Student: How does a binder grip a site where charged side chains, hydrophobic ones and exposed backbone lie side by side? That is the problem on this glycine cleavage system H protein, from Gammaproteobacteria, and the binder is a nanobody.

Target sequence: MSNLPPQLRYTESHSWVIFEDDVLLVGITDYAQNALGDIVFVESPEDGMHYQQGQQIGMIESVKTGSDIYAPVTGKVVDVNEALINSPELINEDPYSAWIYKILPASKVEIEQLLTAKDYLNLINKN

Starting nanobody: EVQLVESGGGLVQAGGSLRLSCAASGFTFSSYAMYWYRQAPGKEREWVAAISSSGDTAYADSVKGRFTISRDNSKNTVYLQMNSLKPEDTAVYYCNVAIFLRGLEYIDYWGQGTQVTVSS

In silico complex, binder last:
């Protein structure tokens, strides 16, 4: 059973989102890291680039497969987690501490559209 | 009480410049991102620019390279420097802050707006 912190919001593409100060922290869920297995590479978004909601923003590779990651909201990437360059396995160890990037949201209404933990649980249980 | 008061709008010829100001009060200004939006007659309000508490900026494509957002935390003020103005920039410009409550819950606060009119 995946741990789903209730203070986070989630996407259908298995990202989690929370505010840190005035920007959003984004990572992948415990469900997603379990499905991927041992993660060996994270292709982070480009710091300083603007992305549209749902646009491919990066990729995660495991020993089994690769998975694209998608922007949860329209905004500008303002930081990337450089620890994941050398230690991508931090995502397997604690996915809710291993943020991948920070994004300054342009459209705050898009944040309200993100899934609650309950809605995300329903999504992953239909698989 | 959160208050945002815009100023600096006016009538300007195409190609000209204006600097908008937004004086903020009622919250810890230095801790929040500040936003500029605009609304032309008969259109929906649209995002123009944002500046984070740490000074990172973002711009709508239509204003990139022409507009600059900045902040002065000692004066609780955010600015929008608008250069190379075009008639399509004509709108009421609004200052905005989102005050976050818990998780991703927030309250939007808006100023009254300041009119910018760009003549051809």
């Amino acid at each position: 059973m995946s741990n789903l912190p209730p203070q986070l919001r989630y996407t259908e593409s298995h990202s989690w989102v929370i505010f840190e100060d005035d920007v959003l922290l984004v990572g992948i869920t415990d469900y997603a890291q379990n499905a991927l297995g041992d993660i060996v590479f994270v292709e982070s978004p480009e710091d300083g680039m603007h992305y549209q909601q749902g646009q491919q923003i990066g990729m995660i590779e495991s020993v089994k497969t690769g998975s694209d990651i998608y922007a949860p909201v329209t905004g500008k990437v303002v930081d990337v987690n450089e620890a994941l360059i050398n230690s991508p396995e931090l995502i397997n160890e604690d996915p809710y501490s291993a943020w991948i990037y920070k994004i300054l949201p342009a459209s705050k209404v898009e944040i309200e559209q993100l899934l609650t933990a309950k809605d995300y649980l329903n999504l992953i249980n239909k698989n | 009480e959160v208050q945002l008061v815009e100023s600096g709008g006016g009538l300007v010829q195409a190609g000209g410049s204006l600097r908008l100001s937004c004086a903020a009060s009622g919250f810890t200004f230095s801790s929040y991102a500040m936003y500029w939006y605009r609304q032309a007659p008969g259109k929906e309000r649209e995002w123009v620019a944002a500046i984070s508490s740490s000074g990172d900026t973002a711009y709508a494509d239509s204003v990139k390279g022409r507009f600059t957002i900045s902040r002065d935390n000692s004066k609780n003020t955010v600015y929008l420097q608008m250069n190379s103005l075009k008639p399509e920039d004509t709108a009421v410009y609004y200052c905005n802050v989102a005050i976050f409550l818990r998780g991703l819950e927030y309250i939007d606060y808006w100023g009254q707006g300041t009119q910018v009119t760009v003549s051809s």

Tutor: It has to cover the greasy parts while offering partners to the polar groups it takes away from water. Every structure and outcome here is a computed prediction, with no experiment behind it. Numbering runs sequentially along each chain, without an antibody scheme. Substitutions are always in the binder, and each round is compared with the working design, the best so far.

Student: The first round is p.Phe100Gln, in CDR3. How does it fare?

Tutor: It comes out about level in the prediction. Glutamine rests against the target's Phe19 as phenylalanine does, and the binder's Tyr37 adds a hydrogen bond to the backbone of target Ala106. An aromatic ring seems dispensable here, but the working design stays unchanged.

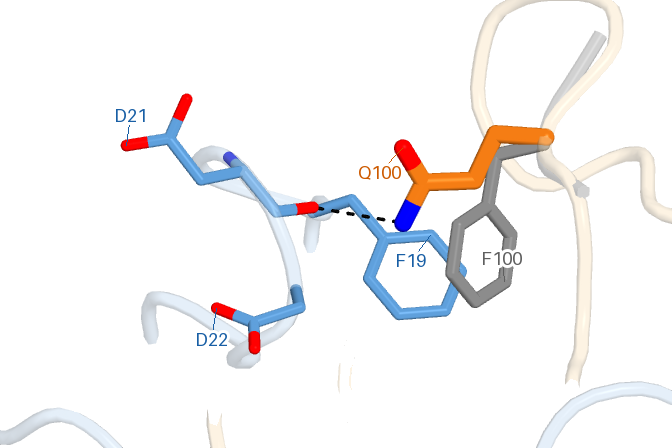
The p.Phe100Gln site beside target Phe19, Asp21 and Asp22, with the old side chain gray, the new one orange and target residues blue. Each close-up shows one of several predicted models, with close polar atoms joined by dashes; the description keeps to bonds found in a majority of the models.

Student: What about p.Ala33Asn in CDR1 with p.Tyr106Met in CDR3?

Tutor: That pair falls far behind, and the prediction finds no reliable binding position. In the working design, binder Ala33 touches target Asp22 and makes a backbone hydrogen bond to it. Binder Tyr106 lies against target Lys108 and Glu112, bonding to the lysine's backbone. Methionine lacks the ring and hydroxyl, and asparagine may crowd Asp22, so either could be responsible.

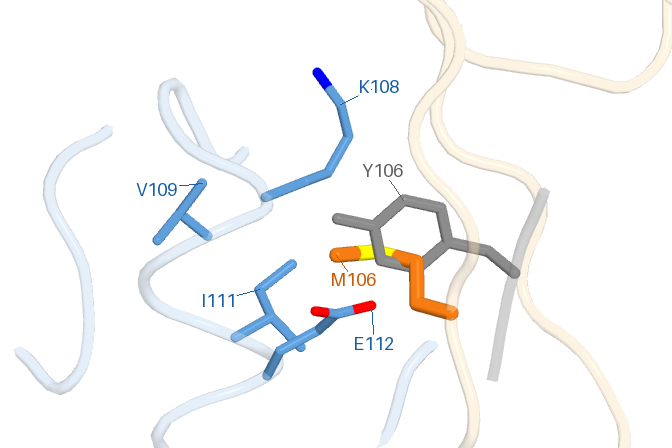
The p.Tyr106Met site with target Lys108, Val109, Ile111 and Glu112.

Student: And p.Tyr35Val in CDR1 with p.Thr57Lys in CDR2?

Tutor: The prediction puts it far behind, with its placement uncertain. Binder Tyr35 hydrogen-bonds to the backbone of target Pro105, which a short, nonpolar valine cannot do. Binder Thr57 uses its backbone to bond to target Lys76; a lysine could keep that bond but would bring like charges together. The effects cannot be separated.

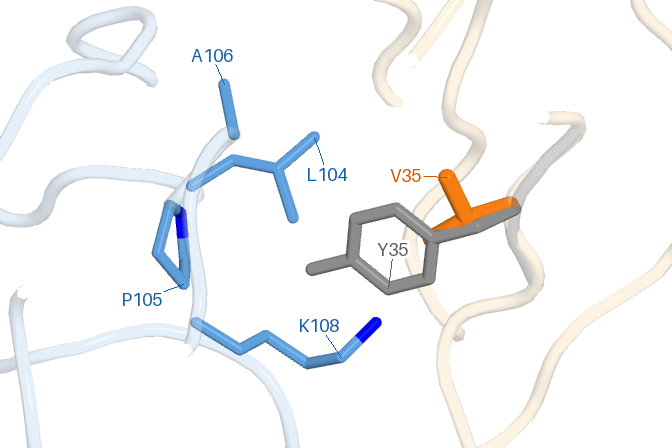
The p.Tyr35Val variant laid onto the earlier design's pose, with target Leu104, Pro105, Ala106 and Lys108.

Student: What does p.Asn96Tyr do, at the base of CDR3?

Tutor: It comes out behind, without a dependable predicted arrangement. Binder Asn96 hydrogen-bonds to target Lys108, which also meets the binder's Tyr37 and Asp108. A compact amide suits that gathering of polar groups, and a bulky ring probably does not fit among them.

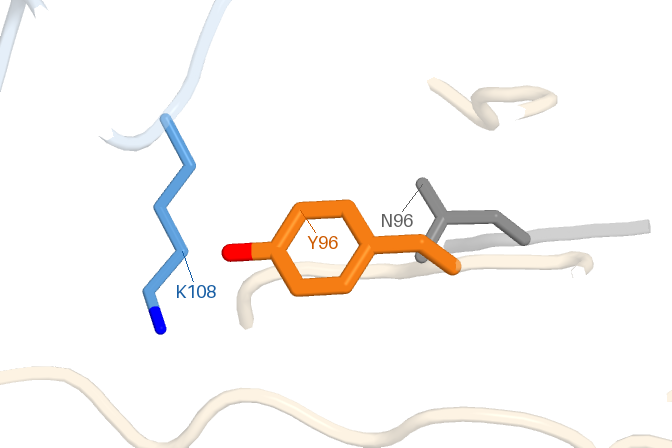
The p.Asn96Tyr site with target Lys108.

Student: Next is p.Tyr32His, in CDR1.

Tutor: The prediction is essentially unchanged. Both side chains only graze target Asp22, so there is apparently little to gain or lose. The starting sequence remains the working design.

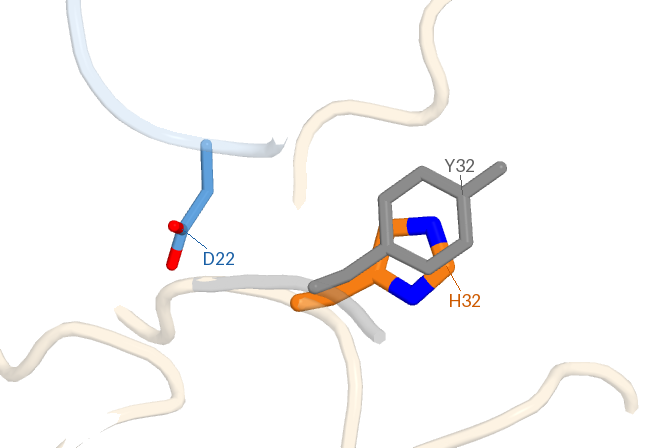
The p.Tyr32His site with target Asp22.

Student: How about p.Ala58Leu, in CDR2?

Tutor: This one comes out ahead in the prediction and becomes the working design. Alanine touches only target Lys76, whereas leucine also reaches target His50, Gly75 and Ala106. The branched hydrocarbon plausibly fills space that a methyl group leaves open. Elsewhere, binder Phe100 gains contact with target Asp21 and Asp22.

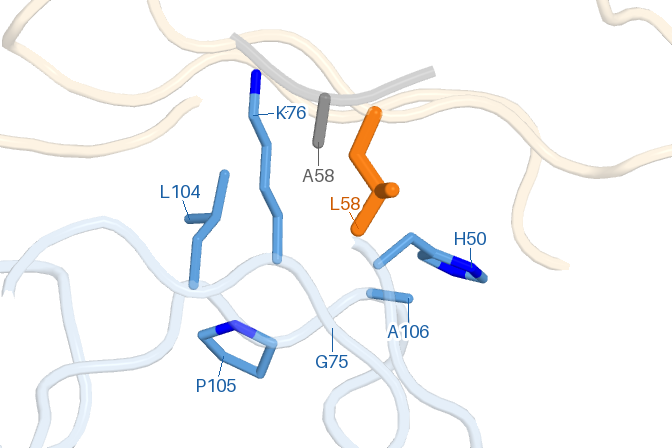
The p.Ala58Leu site with target His50, Gly75, Lys76, Leu104, Pro105 and Ala106.

Student: What happens with p.Leu104Tyr, in CDR3?

Tutor: It lands behind in the prediction. The binder's Leu104 sits against target Arg9 and a hydrophobic patch of Val17, Ile18, Phe19 and Ile111. Tyrosine leaves that patch, touching only target Gln7 and Arg9, and binder Phe100 loses target Asp22. The larger, more polar side chain seems hard to accommodate.

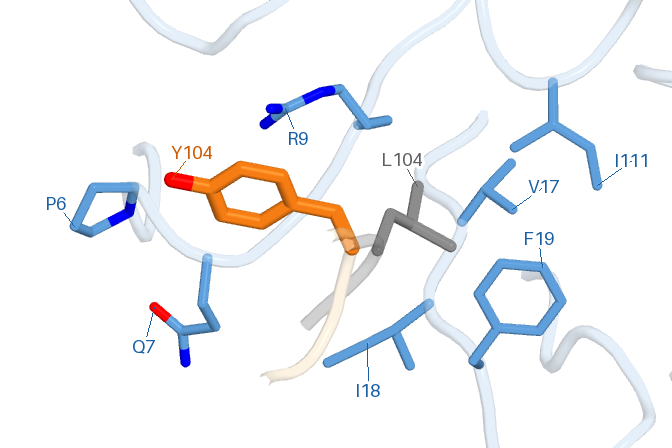
The p.Leu104Tyr site with target Pro6, Gln7, Arg9, Val17, Ile18, Phe19 and Ile111.

Student: And p.Leu104Phe, the ring without the hydroxyl?

Tutor: That also comes out behind. Phenylalanine keeps leucine's contacts and adds target Leu24, but the binder's Tyr37 loses its hydrogen bond to target Lys108, its Tyr106 stops leaning on that lysine, and its Phe100 loses target Asp22. I infer that fitting a ring here disturbs the neighbors. The working design keeps leucine.

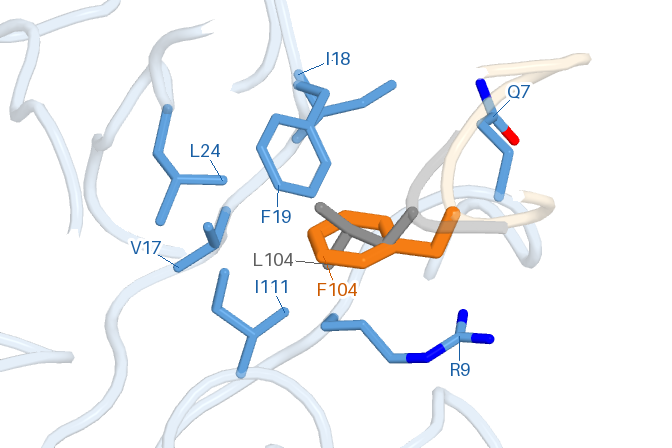
The p.Leu104Phe site with target Gln7, Arg9, Val17, Ile18, Phe19, Leu24 and Ile111.

Student: What of p.Ala33Gly with p.Tyr35Arg, both in CDR1?

Tutor: Together they drop far behind, and no convincing complex is predicted. Glycine removes the methyl group beside target Asp22 and may loosen the loop. Arginine replaces the binder's tyrosine at target Pro105 and puts a positive charge near target Lys108. Either could do harm.

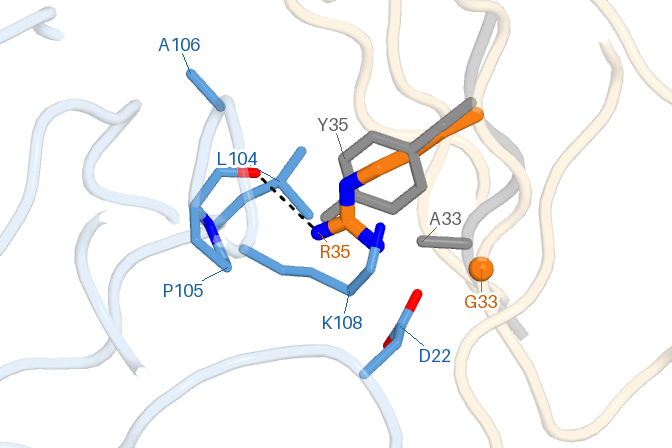
The p.Ala33Gly and p.Tyr35Arg sites with target Asp22, Leu104, Pro105, Ala106 and Lys108.

Student: Then p.Ala33Thr with p.Leu104Gly?

Tutor: Far behind is where the prediction places it, again with no trustworthy pose. Threonine adds a branch where alanine sits close to target Asp22, and glycine removes the side chain covering the target's hydrophobic patch. This round cannot say which matters more.

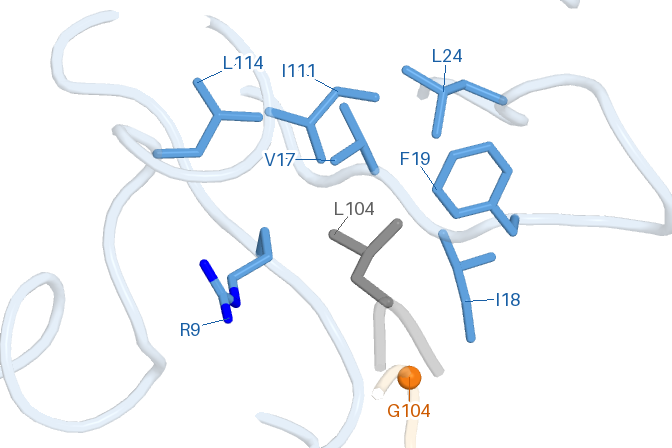
The p.Leu104Gly site with target Arg9, Val17, Ile18, Phe19, Leu24, Ile111 and Leu114.

Student: How does p.Tyr35Trp fare together with p.Phe100Gln?

Tutor: The pair comes out ahead in the prediction, and both join Leu58 in the working design. Binder Trp35 hydrogen-bonds to the target backbone at Pro105 and now Ala106, and lies against target Lys108. Indole offers both a donor and a broad face for the lysine's carbon chain. Binder Gln100 stays on target Phe19, trading phenylalanine's contact with target Asp21 and Asp22 for a hydrogen bond to Asp21's backbone.

Nearby, binder Tyr37 shifts its bond to the backbone of target Lys108, and binder Trp47 loses one to target Ala106. Glutamine alone made little difference earlier, which hints at tryptophan, though that was before Leu58.

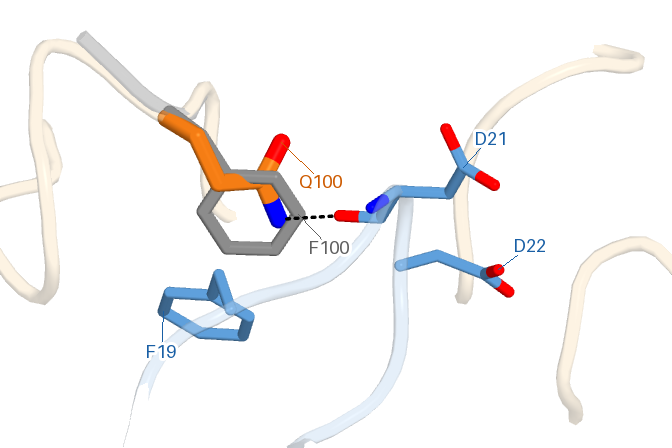
The p.Phe100Gln site with target Phe19, Asp21 and Asp22.

Student: What about p.Tyr32Lys with p.Leu104Gly?

Tutor: This combination moves ahead in the prediction and is carried forward. Binder Lys32 only brushes target Asp21 and Asp22, though its charge may suit them. Binder Gly104 gives up the hydrophobic patch and scarcely reaches target Gln7 and Ile18. Meanwhile, binder Trp35 gains packing against target Phe19 and Pro105, and binder Ala50 meets the target's Leu104.

Shedding bulk may let the binder settle differently, which would fit the poor showing of rings at its position 104, but neither substitution is isolated. The earlier setback with this glycine may reflect Thr33, or the absence of Trp35 and Gln100.

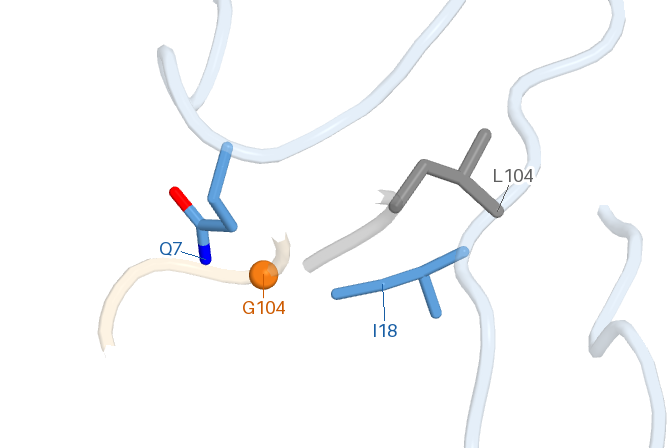
The p.Leu104Gly site, with the old binder laid onto the new pose, beside target Gln7 and Ile18.

Student: And p.Leu58Tyr with p.Asp108Pro, in CDR2 and CDR3?

Tutor: That variant trails far behind, with no settled position in the prediction. Tyrosine may be too large for leucine's place among target His50, Gly75, Lys76 and Ala106. Proline removes the salt bridge from the binder's Asp108 to the target's Lys108 and constrains the loop. The cause could be either or both.

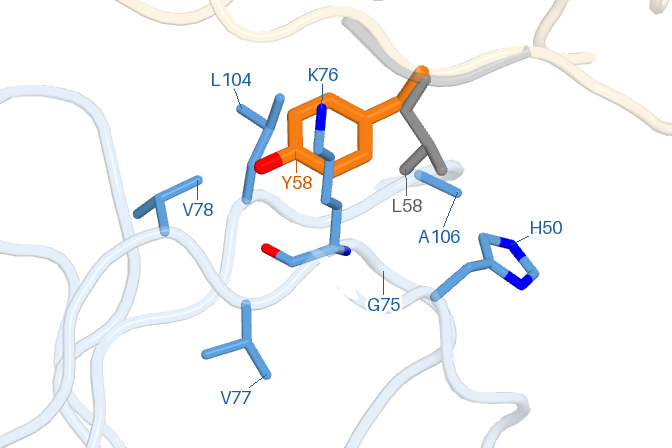
The p.Leu58Tyr variant laid onto the earlier design's pose, with target His50, Gly75, Lys76, Val77, Val78, Leu104 and Ala106.

Student: What comes of p.Trp35Gln with p.Tyr106Val?

Tutor: It comes out far behind, and the prediction cannot place it with confidence. Both binder rings lie against target Phe19 and Lys108, and binder Tyr106 now hydrogen-bonds to target Glu112. Glutamine and valine offer much less surface, and valine cannot make that bond. Losing this aromatic cover is a likely explanation, though I cannot divide the blame.

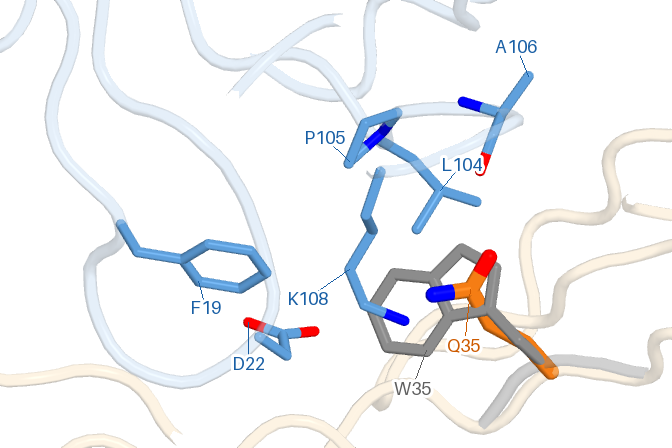
The p.Trp35Gln variant laid onto the earlier design's pose, with target Phe19, Asp22, Leu104, Pro105, Ala106 and Lys108.

Student: How about p.Trp35Tyr with p.Ser52Thr, in CDR1 and CDR2?

Tutor: The prediction leaves this pair far behind. Binder Tyr35 keeps the backbone bond to target Pro105 and contact with target Lys108, but loses the Ala106 bond and the packing on Phe19 and Pro105. Binder Thr52 touches target Leu104 just as serine does. Binder Ala33 regains a backbone bond to target Asp22, but binder Ala50 leaves target Leu104, and binder Asp56 loses its salt bridge to target Lys76 and its contact with Val78.

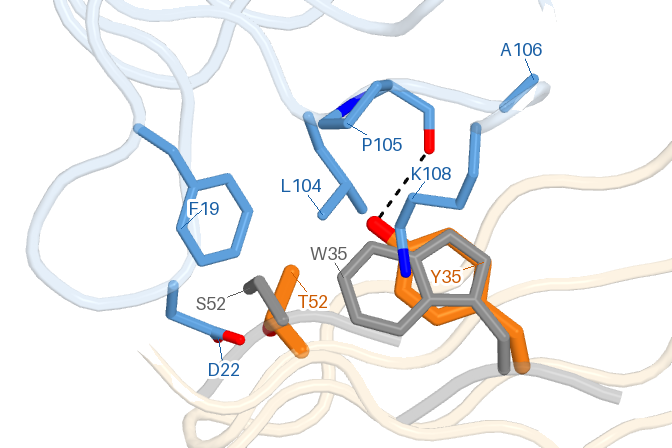
The p.Trp35Tyr and p.Ser52Thr variant with target Phe19, Asp22, Leu104, Pro105, Ala106 and Lys108.

Student: And p.Trp35Tyr by itself?

Tutor: It too comes out far behind, so that substitution is enough for a large predicted loss. Tyrosine retains only the backbone bond to target Pro105. Binder Trp47 gains a bond to the backbone of target Ala106 but leaves Ser107, while binder Ala50 and Ala98 lose target Leu104 and Phe19, respectively. The larger indole seems to support the surrounding contacts as well as its own.

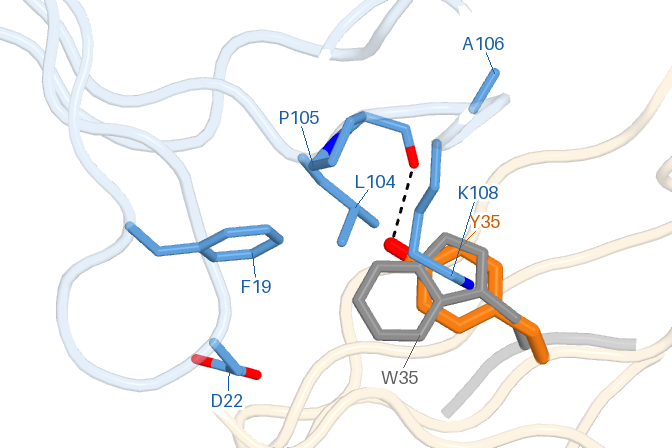
The p.Trp35Tyr site with target Phe19, Asp22, Leu104, Pro105, Ala106 and Lys108.

Student: Which design is best overall?

Tutor: The working design with p.Tyr32Lys, p.Tyr35Trp, p.Ala58Leu, p.Phe100Gln and p.Leu104Gly. It comes out far ahead of the start, with a confidently predicted interface.

Its sequence: EVQLVESGGGLVQAGGSLRLSCAASGFTFSSKAMWWYRQAPGKEREWVAAISSSGDTLYADSVKGRFTISRDNSKNTVYLQMNSLKPEDTAVYYCNVAIQLRGGEYIDYWGQGTQVTVSS

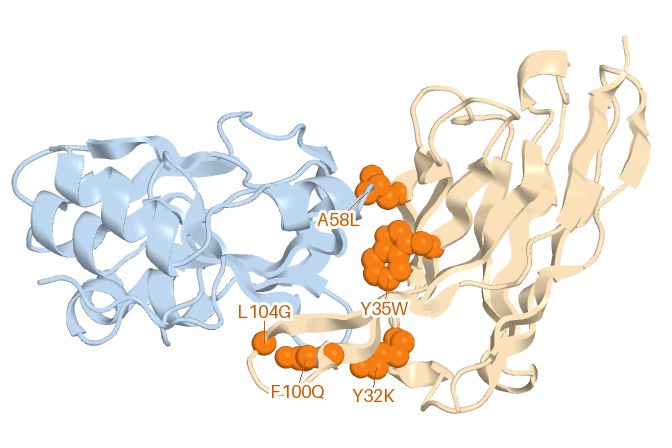
The whole final complex, with the target pale blue, the binder pale orange and side chains that differ from the start as orange spheres.

Student: So what does this target want from a binder?

Tutor: The predictions favor tryptophan at binder position 35, spanning target Phe19, Pro105 and Lys108 while bonding to backbone, and leucine at 58, beside target His50 and Lys76. They favor a compact polar partner for target Lys108 at binder position 96.

The best model also uses binder Asp108 and Tyr106 around that lysine, Asp56 against target Lys76, and Ala33, Ser53 and Gln100 along the target's stretch from Phe19 to Asp22, although their individual worth is less certain. Binder position 32 tolerates several side chains, and 104 can be glycine in the right company.

They disfavor aromatic rings at binder positions 96 and 104, and giving up tryptophan at 35. Treat changes to binder Ala33, Tyr106 and Asp108 with caution, since each appears only in pairs that fall far behind.